# Redesigning a minibinder against a hemerythrin-like protein

The target is a hemerythrin-like domain-containing protein from unclassified Chitinophagaceae.

Target sequence: MLMKQWDTKLQETLDPPGLCNLVEKECQREIRLSCRKIADYFSQESNKVTPEPVYELVQLLFAKLQDEVEHLFLKETGIIFPAIKNAGPGYVIPPKIPENIHQTQQVIINLLLKLRQQLNNYVVQPGWCKEWKACVNELFLLEREIHQWIYIEQSLLYPSISSKPQSAE

Starting binder: MIVEKLKKIAEFFKNSKQKDFAEDLIELIVYSIKRAKEKGASKEELEKIFDKYFEIFEKFKPEVRFSKGDPLVKKLEKILKEL

Modelled complex:
Amino acid sequence: MLMKQWDTKLQETLDPPGLCNLVEKECQREIRLSCRKIADYFSQESNKVTPEPVYELVQLLFAKLQDEVEHLFLKETGIIFPAIKNAGPGYVIPPKIPENIHQTQQVIINLLLKLRQQLNNYVVQPGWCKEWKACVNELFLLEREIHQWIYIEQSLLYPSISSKPQSAE
Amino acid sequence: MIVEKLKKIAEFFKNSKQKDFAEDLIELIVYSIKRAKEKGASKEELEKIFDKYFEIFEKFKPEVRFSKGDPLVKKLEKILKEL
């Protein structure tokens, strides 16, 4: 696995502030690095000389993906995570907040599916130049990093601060 | 004063790509204050809760630029009645 899977057990033992720090330090950082490499590819004039037929569509899909991801990361680091970190034990987040995040994550997942479709499941083609191969490989890595981020948020972080059913009391 | 600080939050995010940030921050504030009131929090305790959230807004503000004017006033009026 190319992603940081070093401590699935550790991830599951972290408290909500710890999970926020994990998202920031591992998920957001790695996703931003991958996005920068992909954006750098599309910024090079030499890569526009004889582009693959899907070049423009992949560029547009990636630009939209990057915009959605960066917007959500900024809201998390600037508003949501500070609120979680400052609230103290037993904090319950308003349900609308994780719902809004989930909706944006679904938009992100759909953009990833379109990218995967356009790139034939990231299968490298023999005629691709080195730079395009590297870009497509980075898009594959980005998809895996985004899925790890979504897993941590939807399966660990937000459930840990959401209302529980009261039937057990 | 809480009213003036809520107006600052609304004005800061008004007409920006980050209007949803103000909406979520206000939701976080209203929810926290409402639950504290249900537990019998004093006016001073409620103001401390609000001040913690306003600090989040103040730290965030240097990263964003924007201008003003919109229906967030109705949302603020509703929040003020609940405080």

All structures and outcomes here are computational predictions for the binding interface, not measurements.

## Trial 1

Against the starting design, the E27K, L28W and Y53F variant ranked far lower for predicted binding. It could not be placed reliably on the target. Binder Leu28 had nestled among the target's Ala83, Ile93, Pro94 and Ile97, with Glu27 alongside, while Tyr53 only grazed the surface. Tryptophan may have been too bulky, though no change was isolated.

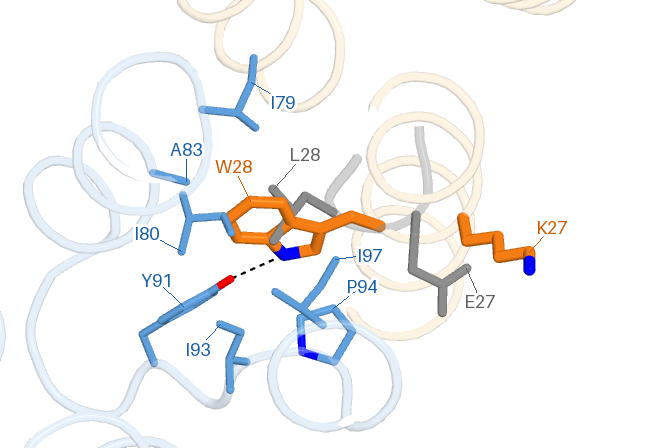
Close-up of L28W and E27K near target Ala83, Ile93, Pro94 and Ile97, with old side chains gray, new ones orange and target residues blue. Only one of the repeated predictions is pictured each time, with dashes for its possible hydrogen bonds; the text follows the consensus of the predictions, so the two can differ.

## Trial 2

Grafting F60I onto the starting design improved its predicted grip. In binder helix 3, Phe60 had lain against the target's Leu74, Gly78 and Ile79. Isoleucine kept Gly78 and Ile79, and binder Glu63 picked up Leu74. Binder Asp20 also settled against target His71, although Lys17 lost its salt bridge to target Asp67. A smaller hydrophobic side chain perhaps let the helices seat better. This became the working design.

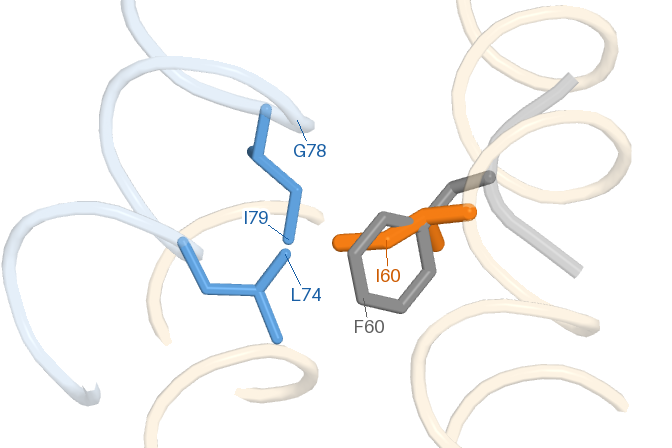
Close-up of F60I with target Leu74, Gly78 and Ile79.

## Trial 3

The outcome of R35S, K52Y and I60V was a loss in predicted engagement. Binder position 35 made no lasting contact either way. Tyr52 reached the target's Pro82 and Asn86 and hydrogen-bonded to the Pro82 backbone, but Val60 traded Gly78 and Ile79 for Leu74. The new contacts may not have compensated for leaving that patch.

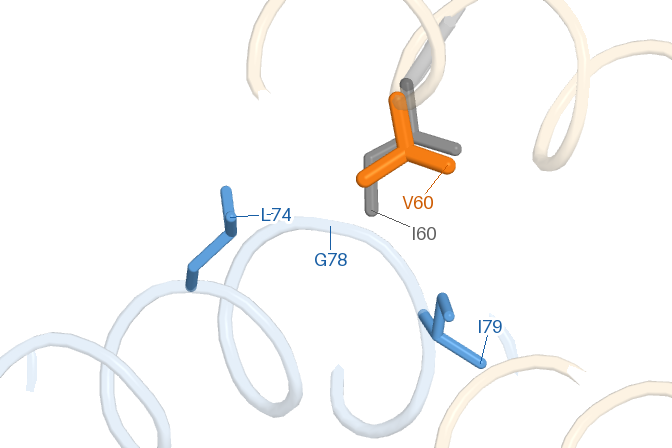
Close-up of I60V with target Leu74, Gly78 and Ile79.

## Trial 4

Compared with the working design, E77R ranked far lower for predicted binding. No dependable complex emerged. Glu77, in binder helix 4, had no persistent contact with the target, so the contacts do not explain the result.

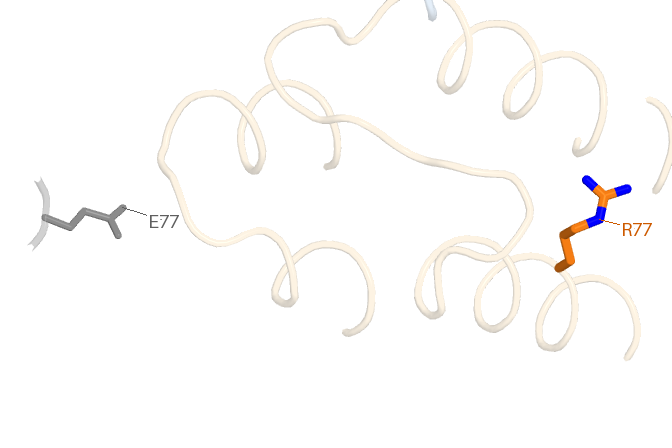
Close-up of E77R laid onto the earlier design's pose, with no target residue near enough to draw.

## Trial 5

Adding E27A, R35E and I60P greatly loosened the predicted grip. The binder's position became uncertain. Alanine removed most of a side chain that had rested on the target's Pro94, Lys96 and Ile97, and proline could have distorted helix 3 where it met target Gly78 and Ile79. The charge reversal at 35 cannot be judged separately.

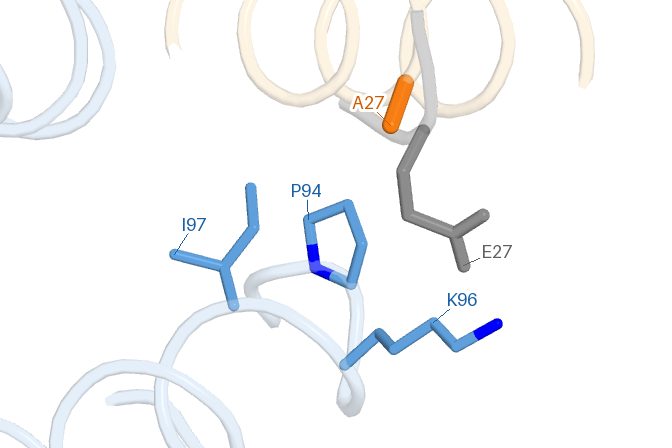
Close-up of E27A with target Pro94, Lys96 and Ile97.

## Trial 6

For F21L, R35I and I60W, the predicted outcome was a large loss. The model settled on no convincing arrangement. Binder Phe21 had spanned the target's His71, Leu74, Lys75 and Ile79, and Ile60 shared Ile79 with it. Shrinking one while enlarging the other may have spoiled their joint fit.

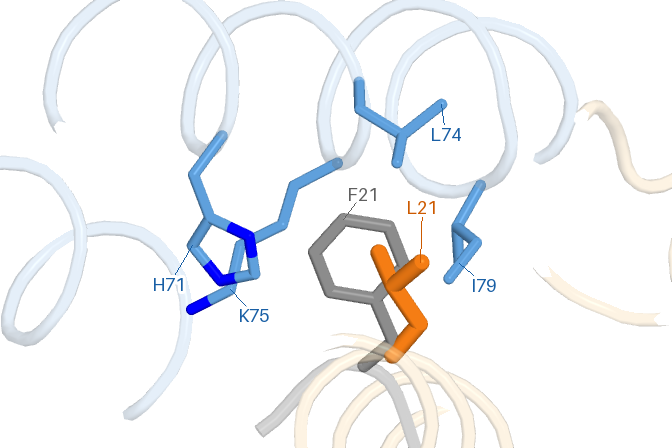
Close-up of F21L with target His71, Leu74, Lys75 and Ile79.

## Trial 7

Set against the working design, F21H ranked far lower for predicted binding. It had no reliable docking position. Histidine keeps a flat ring in binder helix 2 but is smaller and more polar, probably a poor partner for the target's Leu74 and Ile79.

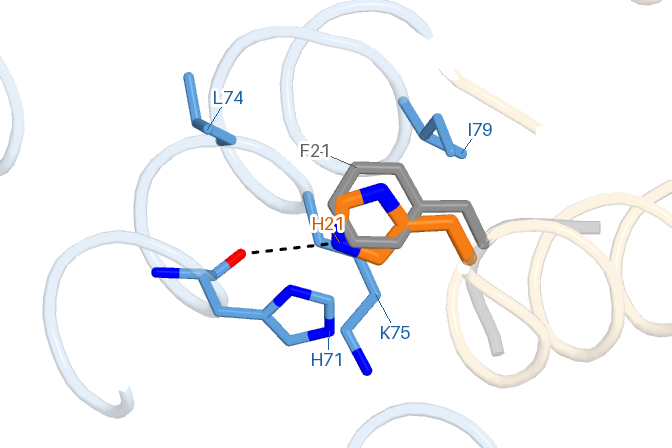
Close-up of F21H with target His71, Leu74, Lys75 and Ile79.

## Trial 8

Introducing D20S weakened the modelled grip. Binder Asp20 had leaned on and hydrogen-bonded to the target's His71 while forming a salt bridge with Lys75. Serine managed only a hydrogen bond to Lys75. Despite new packing by binder Tyr31 and Tyr53, the carboxylate's charge and reach seemed to matter.

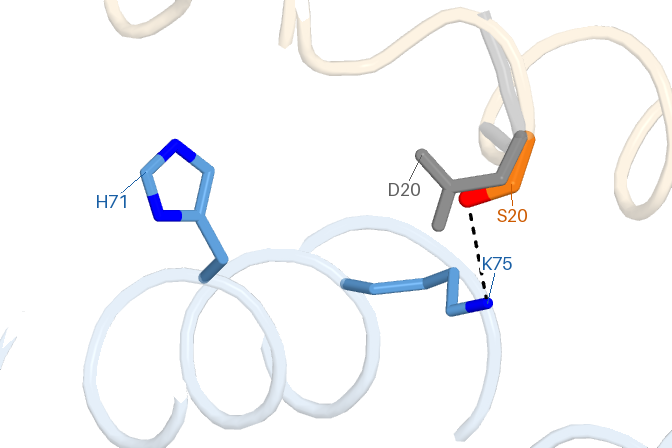
Close-up of D20S with target His71 and Lys75.

## Trial 9

Together, D20S, I56Q and E63Y brought a large loss in predicted engagement. The complex could not be modelled with confidence. Beyond giving up the Asp20 charge, the variant put a polar amide where binder Ile56 had covered the target's nonpolar Ile79, Pro82 and Ala83, and a bulky ring beside target Leu74. Either could have deepened the loss seen with D20S alone.

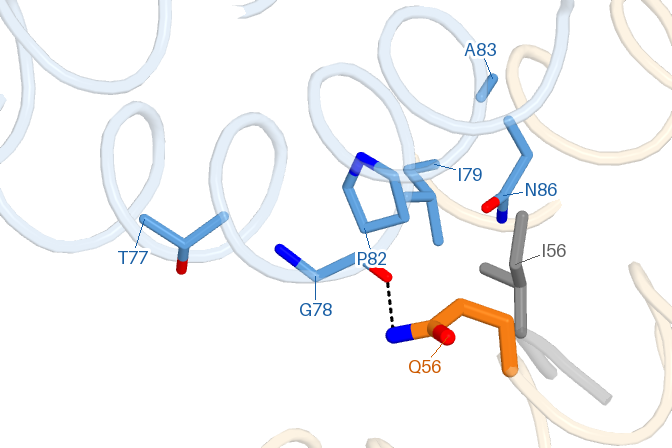
Close-up of I56Q with target residues including Ile79, Pro82 and Ala83.

## Trial 10

The F21L, R35H and E63Q variant ranked below the working design for predicted binding. Binder Leu21 still met the target's Leu74, Lys75 and Ile79 but no longer His71. Gln63 stayed on Leu74, and His35 remained uninvolved. Leucine plausibly supplied the hydrophobicity without the ring's breadth, though it was not tested alone.

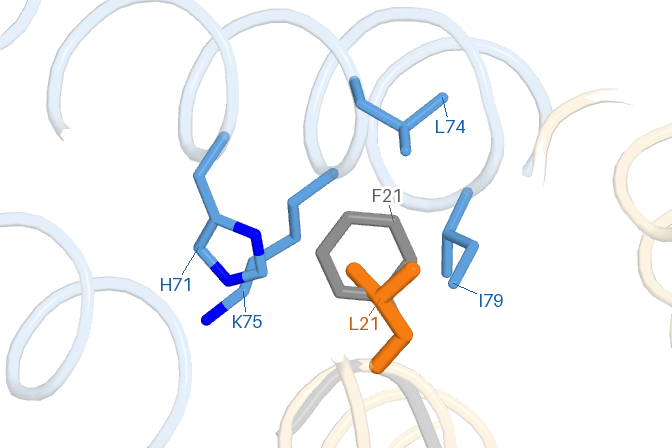
Close-up of F21L with target His71, Leu74, Lys75 and Ile79.

## Trial 11

Making D24G sharply loosened the predicted grip. Asp24, in binder helix 2, had formed a salt bridge with the target's Lys75, hydrogen-bonded to Asn100 and rested against Ile97. Glycine merely brushed Pro94 and Ile97. The binder shifted, and its Asp20 left target His71 and Lys75 for Lys96. Asp24 probably held the register, and glycine may also have softened the helix.

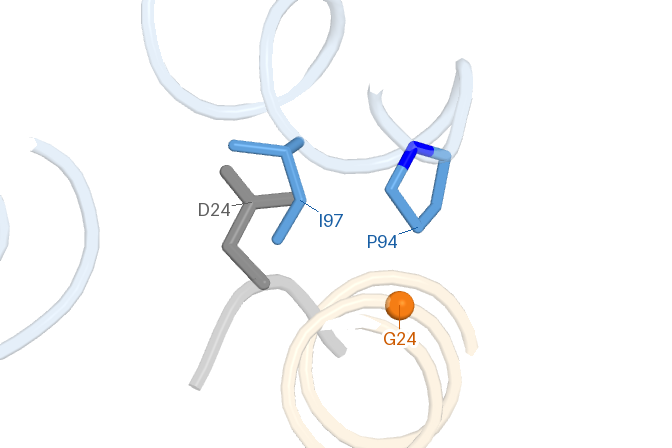
Close-up of D24G with target Pro94 and Ile97, the old binder laid onto the new pose.

## Trial 12

The outcome of Q18F, Y31H and E77R was an improvement in predicted engagement. In a binder loop, Gln18 had only skimmed the target's His71 and Leu74, whereas Phe18 lay against His71. His31 kept target Pro94 but released Ile93, and Arg77 made no lasting contact. Binder Lys17 regained its salt bridge to Asp67, and Ile60 reached Leu74.

The ring against His71 is an appealing explanation, but it was not isolated. E77R had fared very poorly alone, so its effect apparently depended on context. All three changes entered the working design.

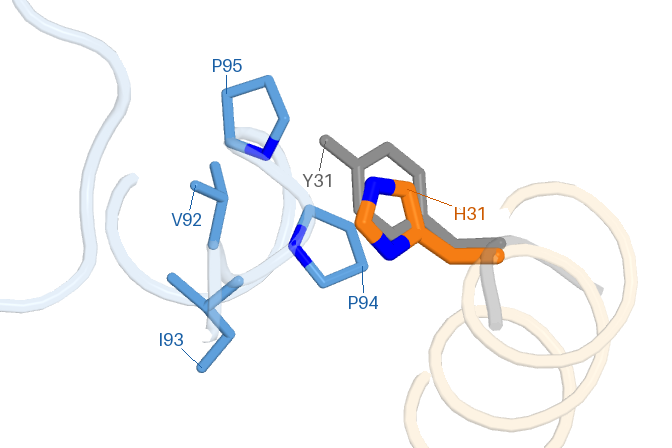
Close-up of Y31H with target Val92, Ile93, Pro94 and Pro95.

## Trial 13

Relative to the new working design, F21H, F54Y and K74L ranked far lower for predicted binding. Binder His21 retained phenylalanine's neighbors and added hydrogen bonds to the target's His71, including its backbone. Binder positions 54 and 74 stayed out of the interface. As with F21H alone, burying a polar ring may have been costly, although the other changes could have contributed.

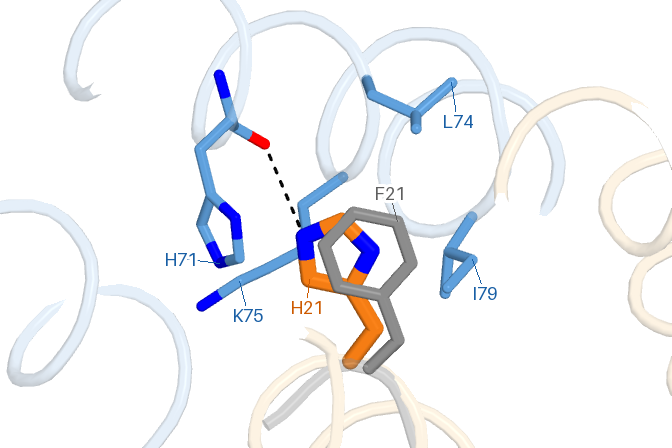
Close-up of F21H with target His71, Leu74, Lys75 and Ile79.

## Trial 14

Grafting L25F onto the working design greatly weakened its predicted grip. Both side chains at this helix 2 position touched the target's Ile79. With phenylalanine, however, binder Ile56 lost Ile79, and Ile60 and Glu63 lost Leu74. The larger ring probably wedged helix 3 away.

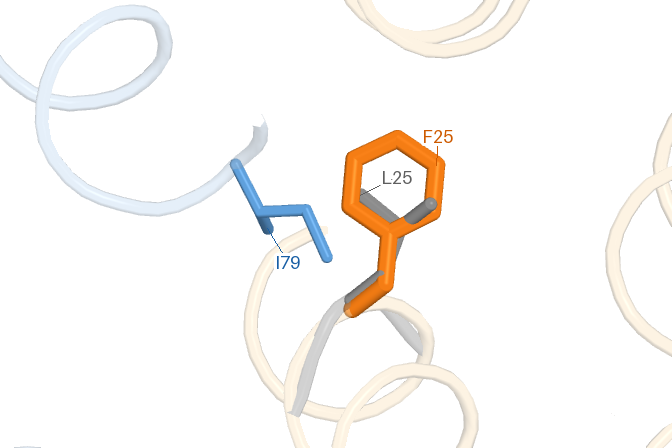
Close-up of L25F with target Ile79.

## Trial 15

For F21G, the predicted outcome was a heavy loss. No trustworthy placement was found. Removing the binder's ring presumably left a hollow over the target's His71, Leu74, Lys75 and Ile79.

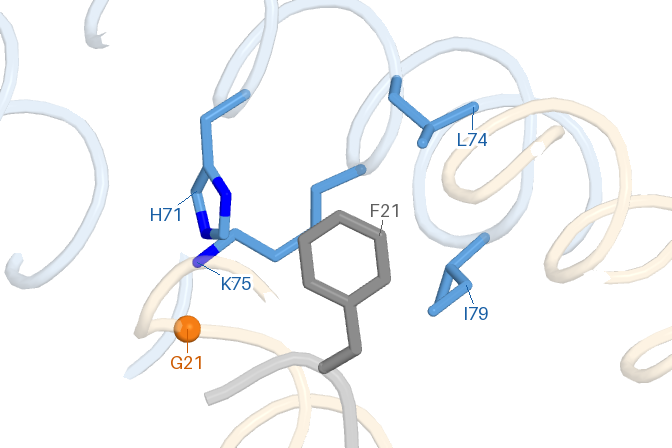
Close-up of F21G laid onto the earlier design's pose, with target His71, Leu74, Lys75 and Ile79.

## Trial 16

Compared with the working design, R77L ranked far lower for predicted binding. Neither side chain engaged the target steadily, and the only contact lost was between binder Ile60 and target Leu74. That hardly explains so large a drop.

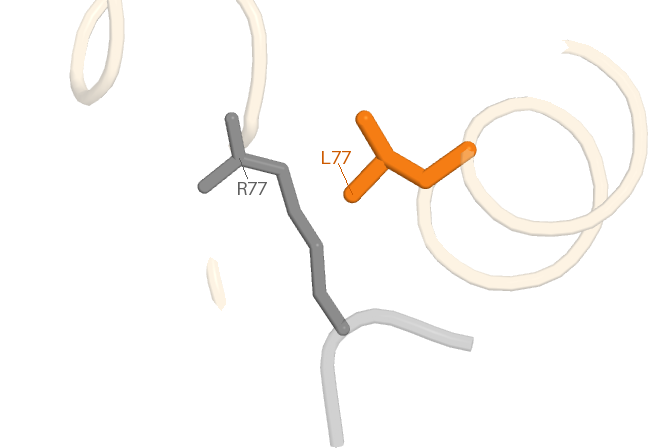
Close-up of R77L, the old binder laid onto the new pose, with no target residue near enough to draw.

## Trial 17

Introducing F21Y severely loosened the modelled grip. Binder Tyr21 kept the ring's contacts and hydrogen-bonded to the backbone of the target's His71 and Lys75. Meanwhile, the binder's Lys17 lost its bridge to Asp67, Asp20 no longer nestled against His71, and Ile56 left Ile79. Accommodating the hydroxyl seems to have disturbed the surrounding fit.

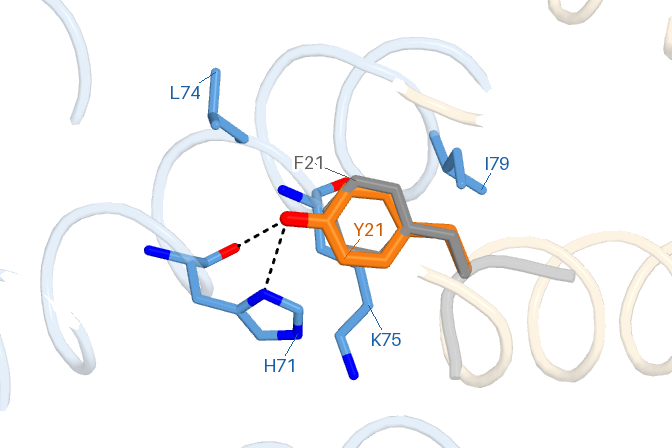
Close-up of F21Y with target His71, Leu74, Lys75 and Ile79.

## What this target wants from a binder

The best design came from trial 12 and carried Q18F, Y31H, F60I and E77R. It ranked far above the start for predicted binding, with a confidently modelled interface.

Final binder: MIVEKLKKIAEFFKNSKFKDFAEDLIELIVHSIKRAKEKGASKEELEKIFDKYFEIFEKIKPEVRFSKGDPLVKKLRKILKEL

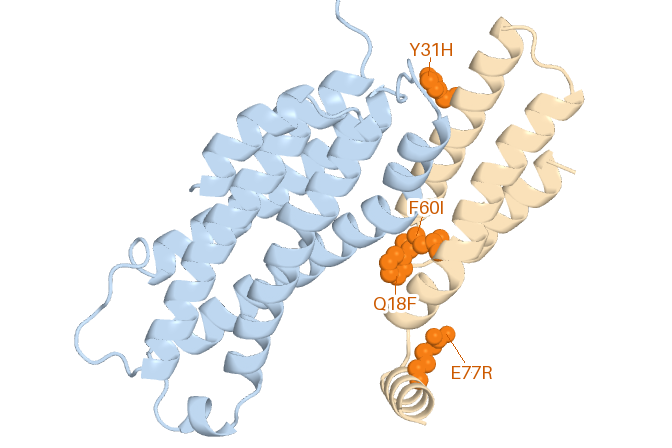
The whole final complex, with the target pale blue, the binder pale orange and side chains that differ from the start as orange spheres.

The predictions favor a closely fitted hydrophobic center around the target's Leu74, Gly78 and Ile79. At binder position 21, phenylalanine outdid every variant carrying a smaller or more polar residue. Leucine at 25 and isoleucine at 60 each beat phenylalanine. Binder Ile56 and Leu28 extended the nonpolar surface toward target Pro82, Ala83, Ile93, Pro94 and Ile97, though neither was changed alone.

At the rim, the predictions favor aspartates at binder positions 20 and 24, flanking the target's Lys75 and hydrogen-bonding to His71 and Asn100, respectively. Phe18, His31 and Arg77 are supported only as a set.

The models argue against crowding the center, stripping those acids or trading hydrophobic fit for extra hydrogen bonds. They also argue against treating noncontact positions as free to change, since binder position 77 swayed the predictions strongly without any lasting contact with the target.